A nanobody against a Stenotrophomonas DUF1488 domain-containing protein

The target was a DUF1488 domain-containing protein from Stenotrophomonas.

Target sequence: MTTYSAIHFNVSIETSGTDPFVARGFVHPQKSMEPLRQVFGEGATKAEAIAAARQMADLAASEMWLDPRYKRHID

Starting nanobody, numbered sequentially along the chain: QVQLQESGGGLVQPGGSLRLSCAASGRTTSNYAMSWFRQAPGKEREFVAVAVTGGSITFYADSVQGRFTVSRDDAKNTVYLQMNSLKPEDTAVYYCAIQDISSRSRYEKYWGQGTQVTVSA

A model of the two together, with the target as the first chain:
């Protein structure tokens, strides 16, 4: 599992499968592992699946940052 | 648009088993993920399991790997969580969630109301 920062959130990604590989990502607060959004990507390799999931997670994090429902998770 | 109805929770002794069900009704597409999450009192909600792409691809939290099995019955639009070797630490409200992963709202989830699972001697 890998974790990186996206805007004011963190994203944690795991992979499974072999044809196709599937990556599952959680967008969560920087100070907890509470799963606020779940995203998926797939590809012929683990790297491709992860890249697809990162693209989806970055989009989700940018939308969540502007959404009042997630405000309490930023501070 | 999508409604989720959970069932199967209850009180069970340590080492016991329960099977949770979550039926989805309303409009669904062909590509979605059905997930289980749980939240114990005073704790953050945590991921438990997910079935993706008709249930052939699954992910599990480390704490339940080997004890819990997620599965789907596509004809009934239902996801199940078979919970074996239950521990007091599994006590929580279990929530079903469904996510349409083939549409523009790929991170929007529909949540059930939750079902209580209590593991106590």

All structures and binding effects described here, however plausible, were computed rather than measured.

The predicted binding verdict on p.Val50Thr/p.Ile57Leu/p.Phe59Tyr in the binder was much worse. In the starting design, Val50 had grazed target Phe40, Ile57 had rested on target Val22, and Phe59 had covered target Glu14 to Ser16, Val22 and Arg24. The mutant had no reliable placement. Its new hydroxyls may have been costly to bury, and the start remained the working design.

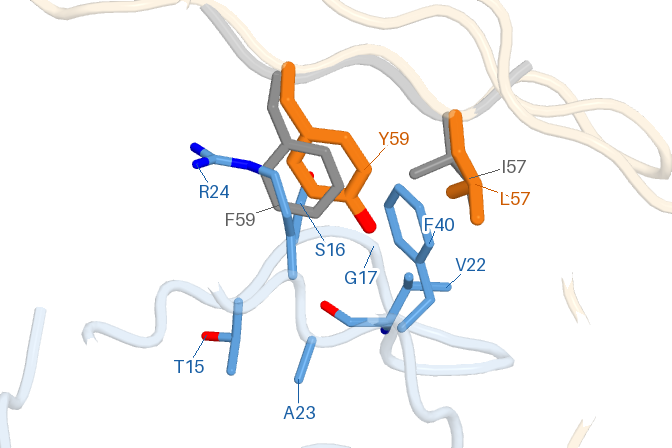
Replacements p.Ile57Leu/p.Phe59Tyr overlaid on the earlier pose near target Val22 and Arg24, with old side chains gray, new ones orange and target residues blue. Throughout, dashed lines are the polar contacts of just the one model drawn; the text follows the consensus of the predictions, so the two can differ.

The next mutant carried p.Ala33Leu/p.Ile57Leu/p.Phe59Tyr. Computed affinity fell sharply, and the binding mode became uncertain. Binder Ala33 had sat against target Phe40, where leucine may have lacked room, although the replacements shared with the previous mutant could equally have been responsible.

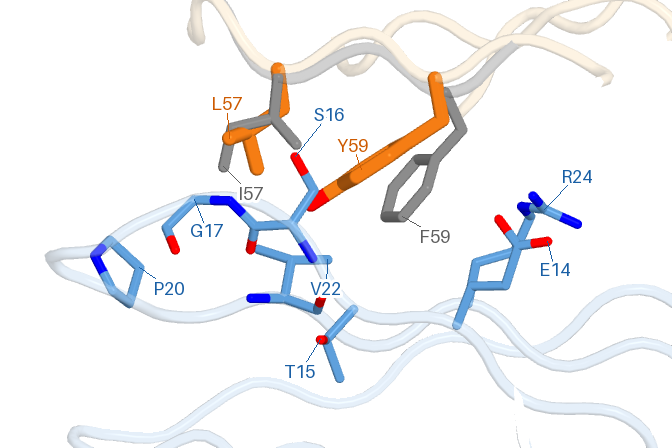
Replacements p.Ile57Leu/p.Phe59Tyr overlaid on the earlier pose near target Ser16, Val22 and Arg24.

Modelled binding under p.Ala33Ser/p.Val52Ser/p.Lys109Thr was severely impaired. Binder Ala33 and Val52 had both met target Phe40, while Lys109 had only brushed target Gln38. No dependable complex emerged, plausibly because polar serines made poor partners for an aromatic ring.

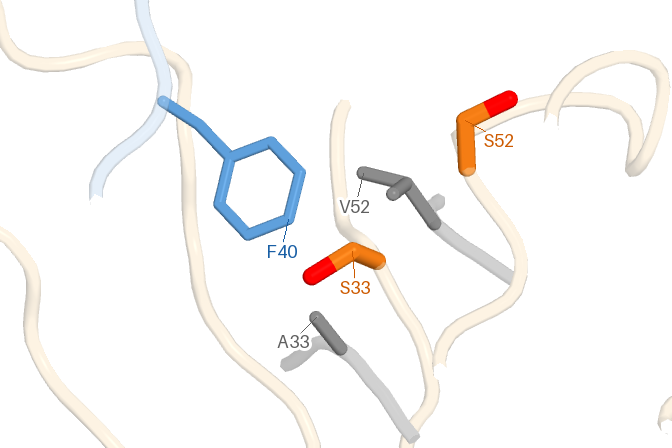
Replacements p.Ala33Ser/p.Val52Ser beside target Phe40.

For p.Val50Gln/p.Thr58Asn/p.Gln99Leu, the predicted verdict was far worse, with no trustworthy pose. Binder Gln99 had hydrogen-bonded to the backbone of target Gln38, which a leucine side chain could not do. The mutant also put a polar amide near target Phe40 and altered binder Thr58, which had skimmed target Ser16.

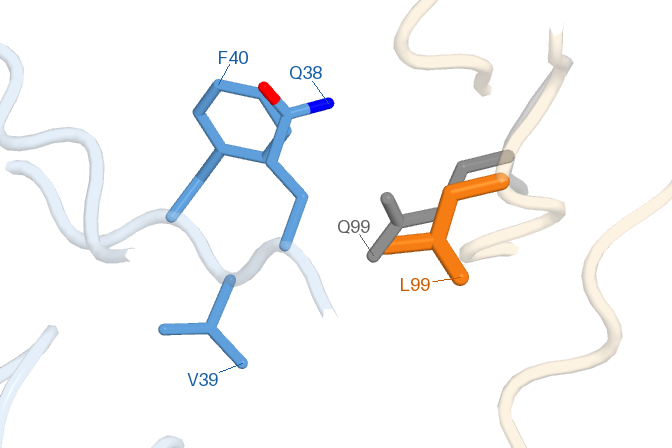
Replacement p.Gln99Leu overlaid on the earlier pose near target Gln38 to Phe40.

Next came p.Phe59Val/p.Glu108Tyr. Expected affinity dropped steeply, and the binder could not be placed with confidence. Its Glu108 had made no lasting contact, so the likelier cause was the loss of Phe59, whose broad ring spanned more of the target's strands than valine could.

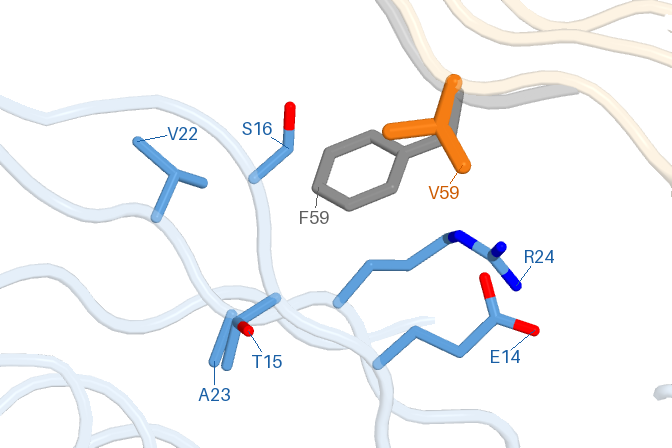
Replacement p.Phe59Val overlaid on the earlier pose near target Glu14 to Ser16, Val22 and Arg24.

Predicted binding under p.Val52Tyr/p.Ile57Leu/p.Lys109Thr was impaired, and the pose was unresolved. Tyrosine may have been too bulky where binder Val52 had met target Phe40, but the residues facing target Val22 and Gln38 had changed as well.

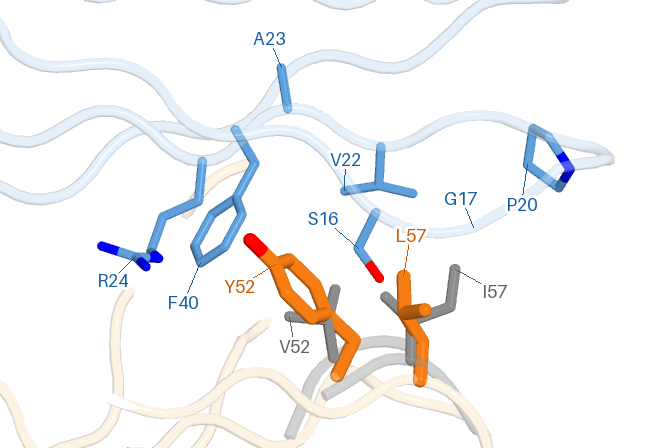
Replacements p.Val52Tyr/p.Ile57Leu overlaid on the earlier pose near target Val22 and Phe40.

The computed verdict on p.Ile57Glu/p.Phe59Tyr/p.Lys109Ser was much worse. Binder Ile57 and Phe59 had both covered target Val22, and a carboxylate and a hydroxyl probably suited that nonpolar spot poorly. With no credible pose, their effects could not be separated from losing the light touch of binder Lys109 on target Gln38.

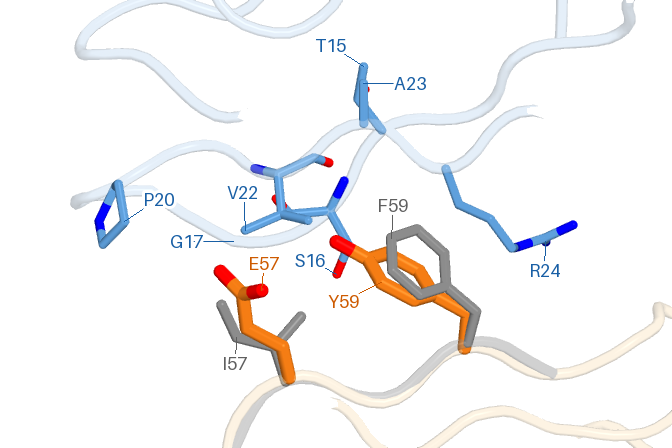
Replacements p.Ile57Glu/p.Phe59Tyr overlaid on the earlier pose near target Ser16, Val22 and Arg24.

Another mutant carried p.Gly54Lys/p.Ile57Gly. Predicted affinity improved greatly, and this became the working design. Binder Lys54 grazed target Pro20, where glycine had made no stable contact, and Gly57 left target Val22 to skim Ser16 and Gly17. Binder Val52 took over Val22, Val50 settled against target Phe40, and Thr58 gained a backbone hydrogen bond to target Ser16. Contacts with target Phe26 and Arg37 were lost. Removing the isoleucine may have let CDR2 lie closer, although neither replacement was tested alone.

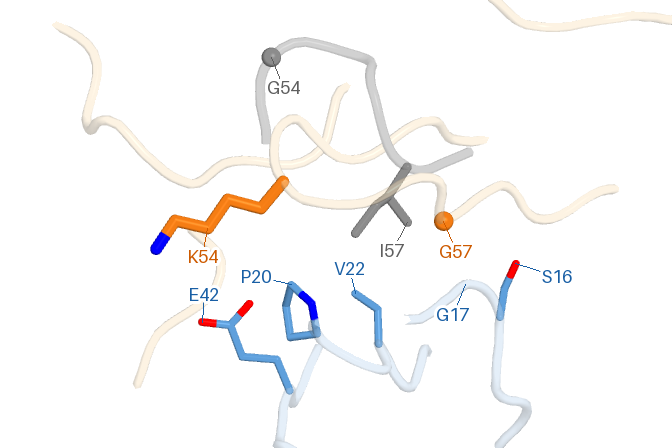
Replacements p.Gly54Lys/p.Ile57Gly near target Ser16, Gly17, Pro20 and Val22.

Modelled binding under p.Tyr32Ala/p.Val52Leu was impaired. Binder position 32 had no sustained contact before or after, while Leu52 kept target Val22 and reached Glu42. The binder moved, gaining contacts with target Phe40 and Gln38 but losing hydrogen bonds from its Ser35 and Gln99 to Gln38, and from its Thr58 to target Ser16. Tyr32 may have supported the binder's own loops.

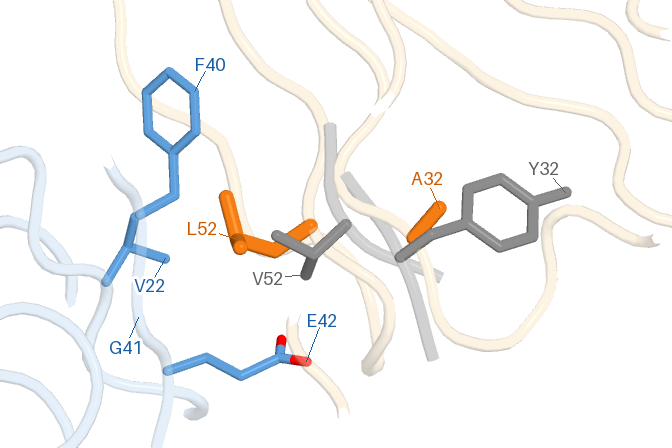
Replacements p.Tyr32Ala/p.Val52Leu near target Val22 and Phe40 to Glu42, with the old binder overlaid on the new pose.

For p.Thr53Gln, the predicted verdict was worse. Neither residue held a contact with the target, yet CDR3 loosened: binder Gln99 left target Phe40, Ile101 left target Glu42, and Ser105 lost its hydrogen bond to the Phe40 backbone. The effect appeared indirect, perhaps through loop shape.

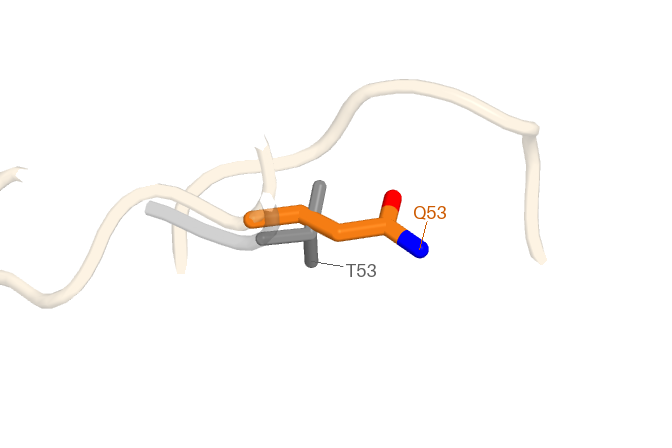
Replacement p.Thr53Gln, with no target residue close enough to be drawn.

The following mutant was p.Lys109Asp. Computed affinity worsened. Binder Lys109 had brushed target Gln38, whereas the shorter aspartate found no steady partner. Binder Tyr107 regained target Arg37, but Gln99 lost a hydrogen bond to Gln38, and the same Ile101 and Ser105 contacts disappeared as in the previous mutant.

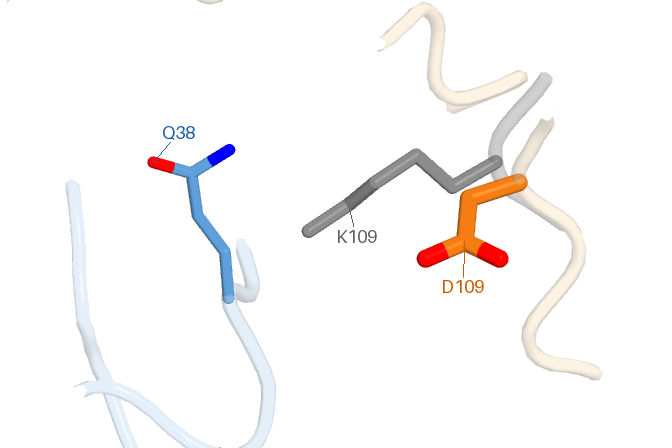
Replacement p.Lys109Asp beside target Gln38.

Predicted binding under p.Val52Leu/p.Ser56Asn/p.Lys109Asp was improved, giving a new working design. Binder Leu52 moved from target Val22 to Gly41 and Glu42, Asn56 traded a light touch on target Ser16 to Thr18 for one on Glu42, and Asp109 had no stable partner. In the shifted pose, binder Phe37 met target Gln38, Phe47 met target Phe40, and the Gly55 backbone bonded to Glu42, while hydrogen bonds to target Gln38 and Ser16 were lost. Leu52 and Asp109 had each appeared in a poorer mutant, so their value seemed to depend on context.

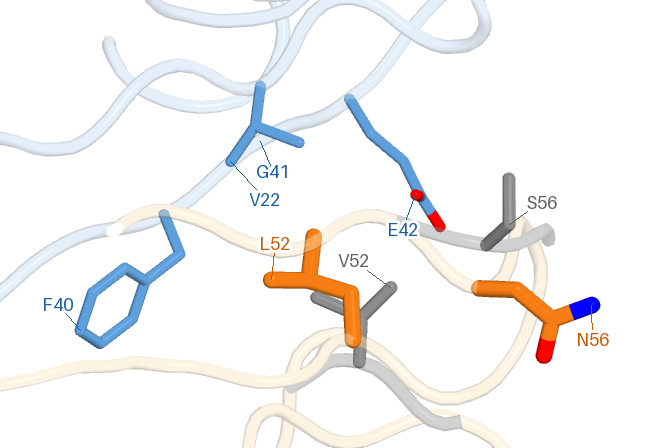
Replacements p.Val52Leu/p.Ser56Asn near target Val22 and Phe40 to Glu42, with the old binder overlaid on the new pose.

The modelled verdict on p.Arg106Lys was essentially unchanged, and the replacement was not kept. Binder Arg106 had grazed Leu59 and Glu63 on the target's helix. Lysine did likewise and also brushed target Met56, suggesting that either long cationic chain served at this edge.

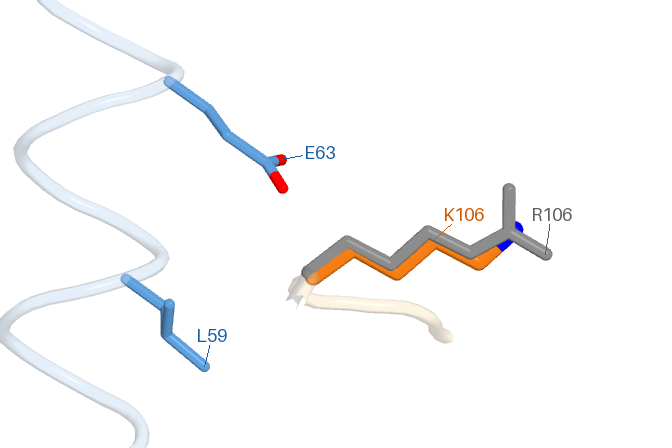
Replacement p.Arg106Lys beside target Leu59 and Glu63.

Next came p.Gly55Ala. Expected affinity improved, and this mutant became the working design. Binder position 55 gave up its backbone hydrogen bond to target Glu42 and lightly touched target Asp19 and Pro20. Binder Thr53 now bonded to Glu42 through both backbone and side chain, and Leu52 regained target Val22. Alanine, being less flexible than glycine, may have favored a better-fitting loop conformation.

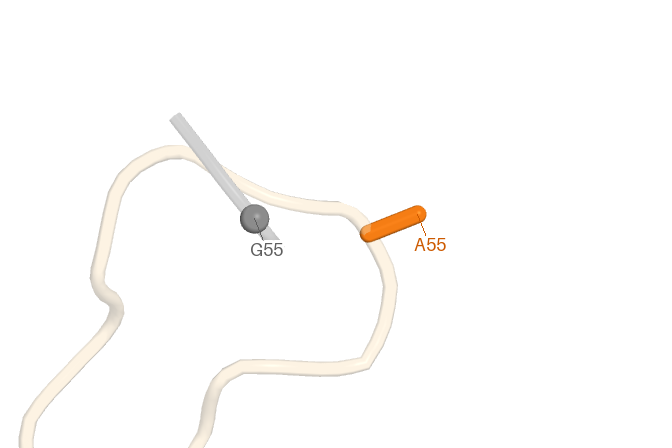
Replacement p.Gly55Ala, with the old binder overlaid on the new pose and no target residue close enough to be drawn.

Computed binding under p.Leu52Ala/p.Gly57Arg/p.Arg104Tyr was severely impaired, leaving no reliable complex. Binder Leu52 had bridged target Val22 and Phe40 to Glu42, a span probably beyond alanine. Arginine also added bulk where Gly57 had lain near target Pro20 and Val22, while binder Arg104 had only skimmed target Leu59.

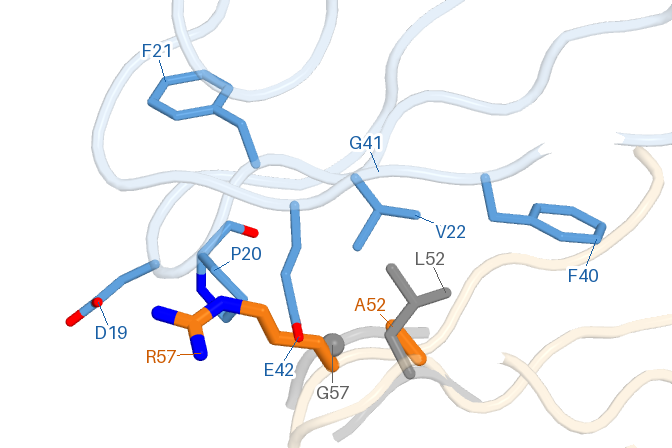
Replacements p.Leu52Ala/p.Gly57Arg overlaid on the earlier pose near target Pro20, Val22 and Phe40 to Glu42.

For p.Leu52Thr/p.Gln99Arg/p.Arg106Tyr, the predicted verdict was far worse, and the pose was uncertain. Binder Leu52 and Gln99 had both pressed against target Phe40, so a shorter polar residue and a longer charged one may have spoiled that fit. Binder Arg106 had touched the target's helix only lightly.

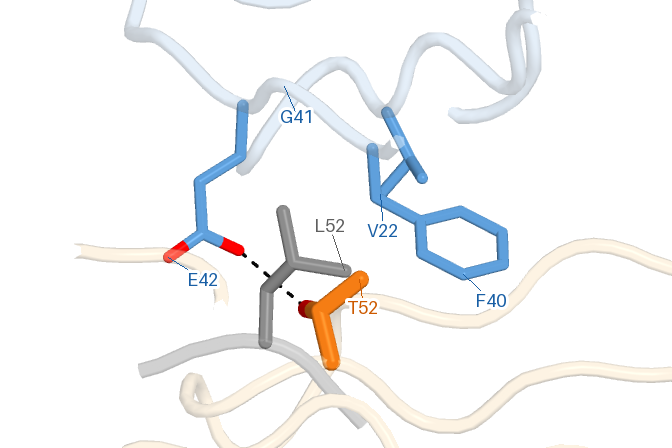
Replacement p.Leu52Thr near target Val22 and Phe40 to Glu42.

A further mutant carried p.Ser102Ile/p.Ser105Ile/p.Tyr107Ile. Modelled affinity worsened. Binder Ile107 retained much of the tyrosine's contact with the target's helix but lost target Val39 and the hydrogen bond to the Gln38 backbone, presumably for want of reach and a hydroxyl. The serines had only grazed the helix, and their replacements added no contact. Binder Gln99 gained hydrogen bonds to the target backbone and touched target Met56, but stopped lying against Phe40.

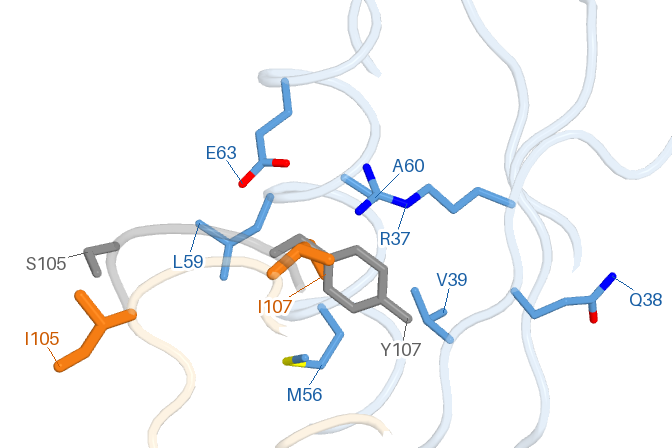
Replacements p.Ser105Ile/p.Tyr107Ile near target Arg37 to Val39, Met56, Leu59 and Glu63.

Predicted binding under p.Lys54Arg/p.Gly57Arg was severely impaired. Binder Lys54 had lain against target Pro20 and Glu42, bonding to the latter through its backbone, whereas Arg54 merely brushed Glu42. Binder Arg57 met target Val22 and bonded to the backbone of target Thr18 and Pro20. However, the pose shifted, separating binder Ser35, Phe37 and Phe47 from target Phe40, Gln38 and Arg24, respectively. New polar contacts apparently did not repay the disturbed packing.

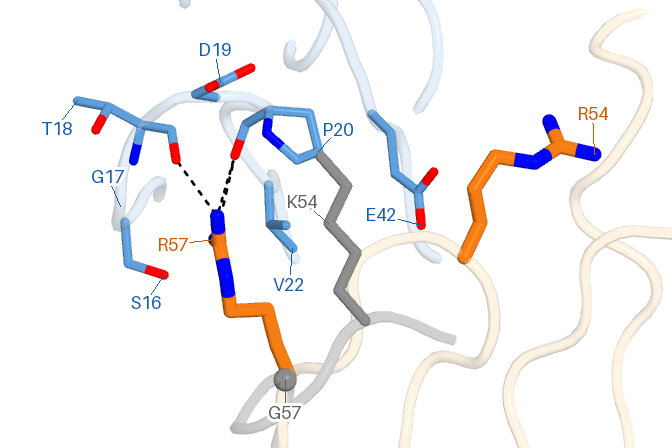
Replacements p.Lys54Arg/p.Gly57Arg near target Thr18, Pro20, Val22 and Glu42, with the old binder overlaid on the new pose.

The best design overall carried p.Val52Leu/p.Gly54Lys/p.Gly55Ala/p.Ser56Asn/p.Ile57Gly/p.Lys109Asp. It had a confidently modelled interface and was predicted to bind far better than the start.

Final sequence: QVQLQESGGGLVQPGGSLRLSCAASGRTTSNYAMSWFRQAPGKEREFVAVALTKANGTFYADSVQGRFTVSRDDAKNTVYLQMNSLKPEDTAVYYCAIQDISSRSRYEDYWGQGTQVTVSA

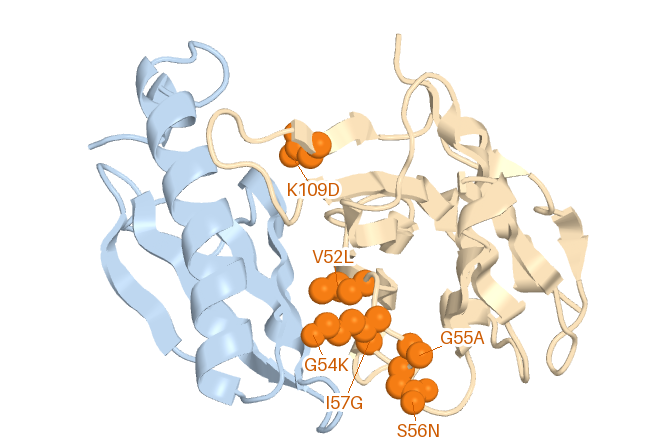
The whole final complex, with the target pale blue, the binder pale orange and side chains differing from the start as orange spheres.

The predictions favored a binder that enclosed target Phe40 with small residues at 33 and 35, aliphatic Val50 and Leu52, aromatic Phe47 and uncharged Gln99. Binder Phe59 covered the strands around target Val22 and Arg24, Phe37 met target Gln38, and Tyr107 joined strand to helix with a ring and a hydrogen-bonding hydroxyl. In CDR2, the favored arrangement had Thr53 and Lys54 holding target Glu42, with alanine at 55 and glycine at 57. Binder Asp109 ultimately formed a salt bridge with target Arg37, despite being unfavorable when introduced alone, and position 106 accepted arginine or lysine.

The predictions disfavored small, polar or aromatic residues at binder position 52, large side chains at 57, and replacement of Phe59, Gln99 or Tyr107. These cautions came from combined replacements, so they were less certain for any single position.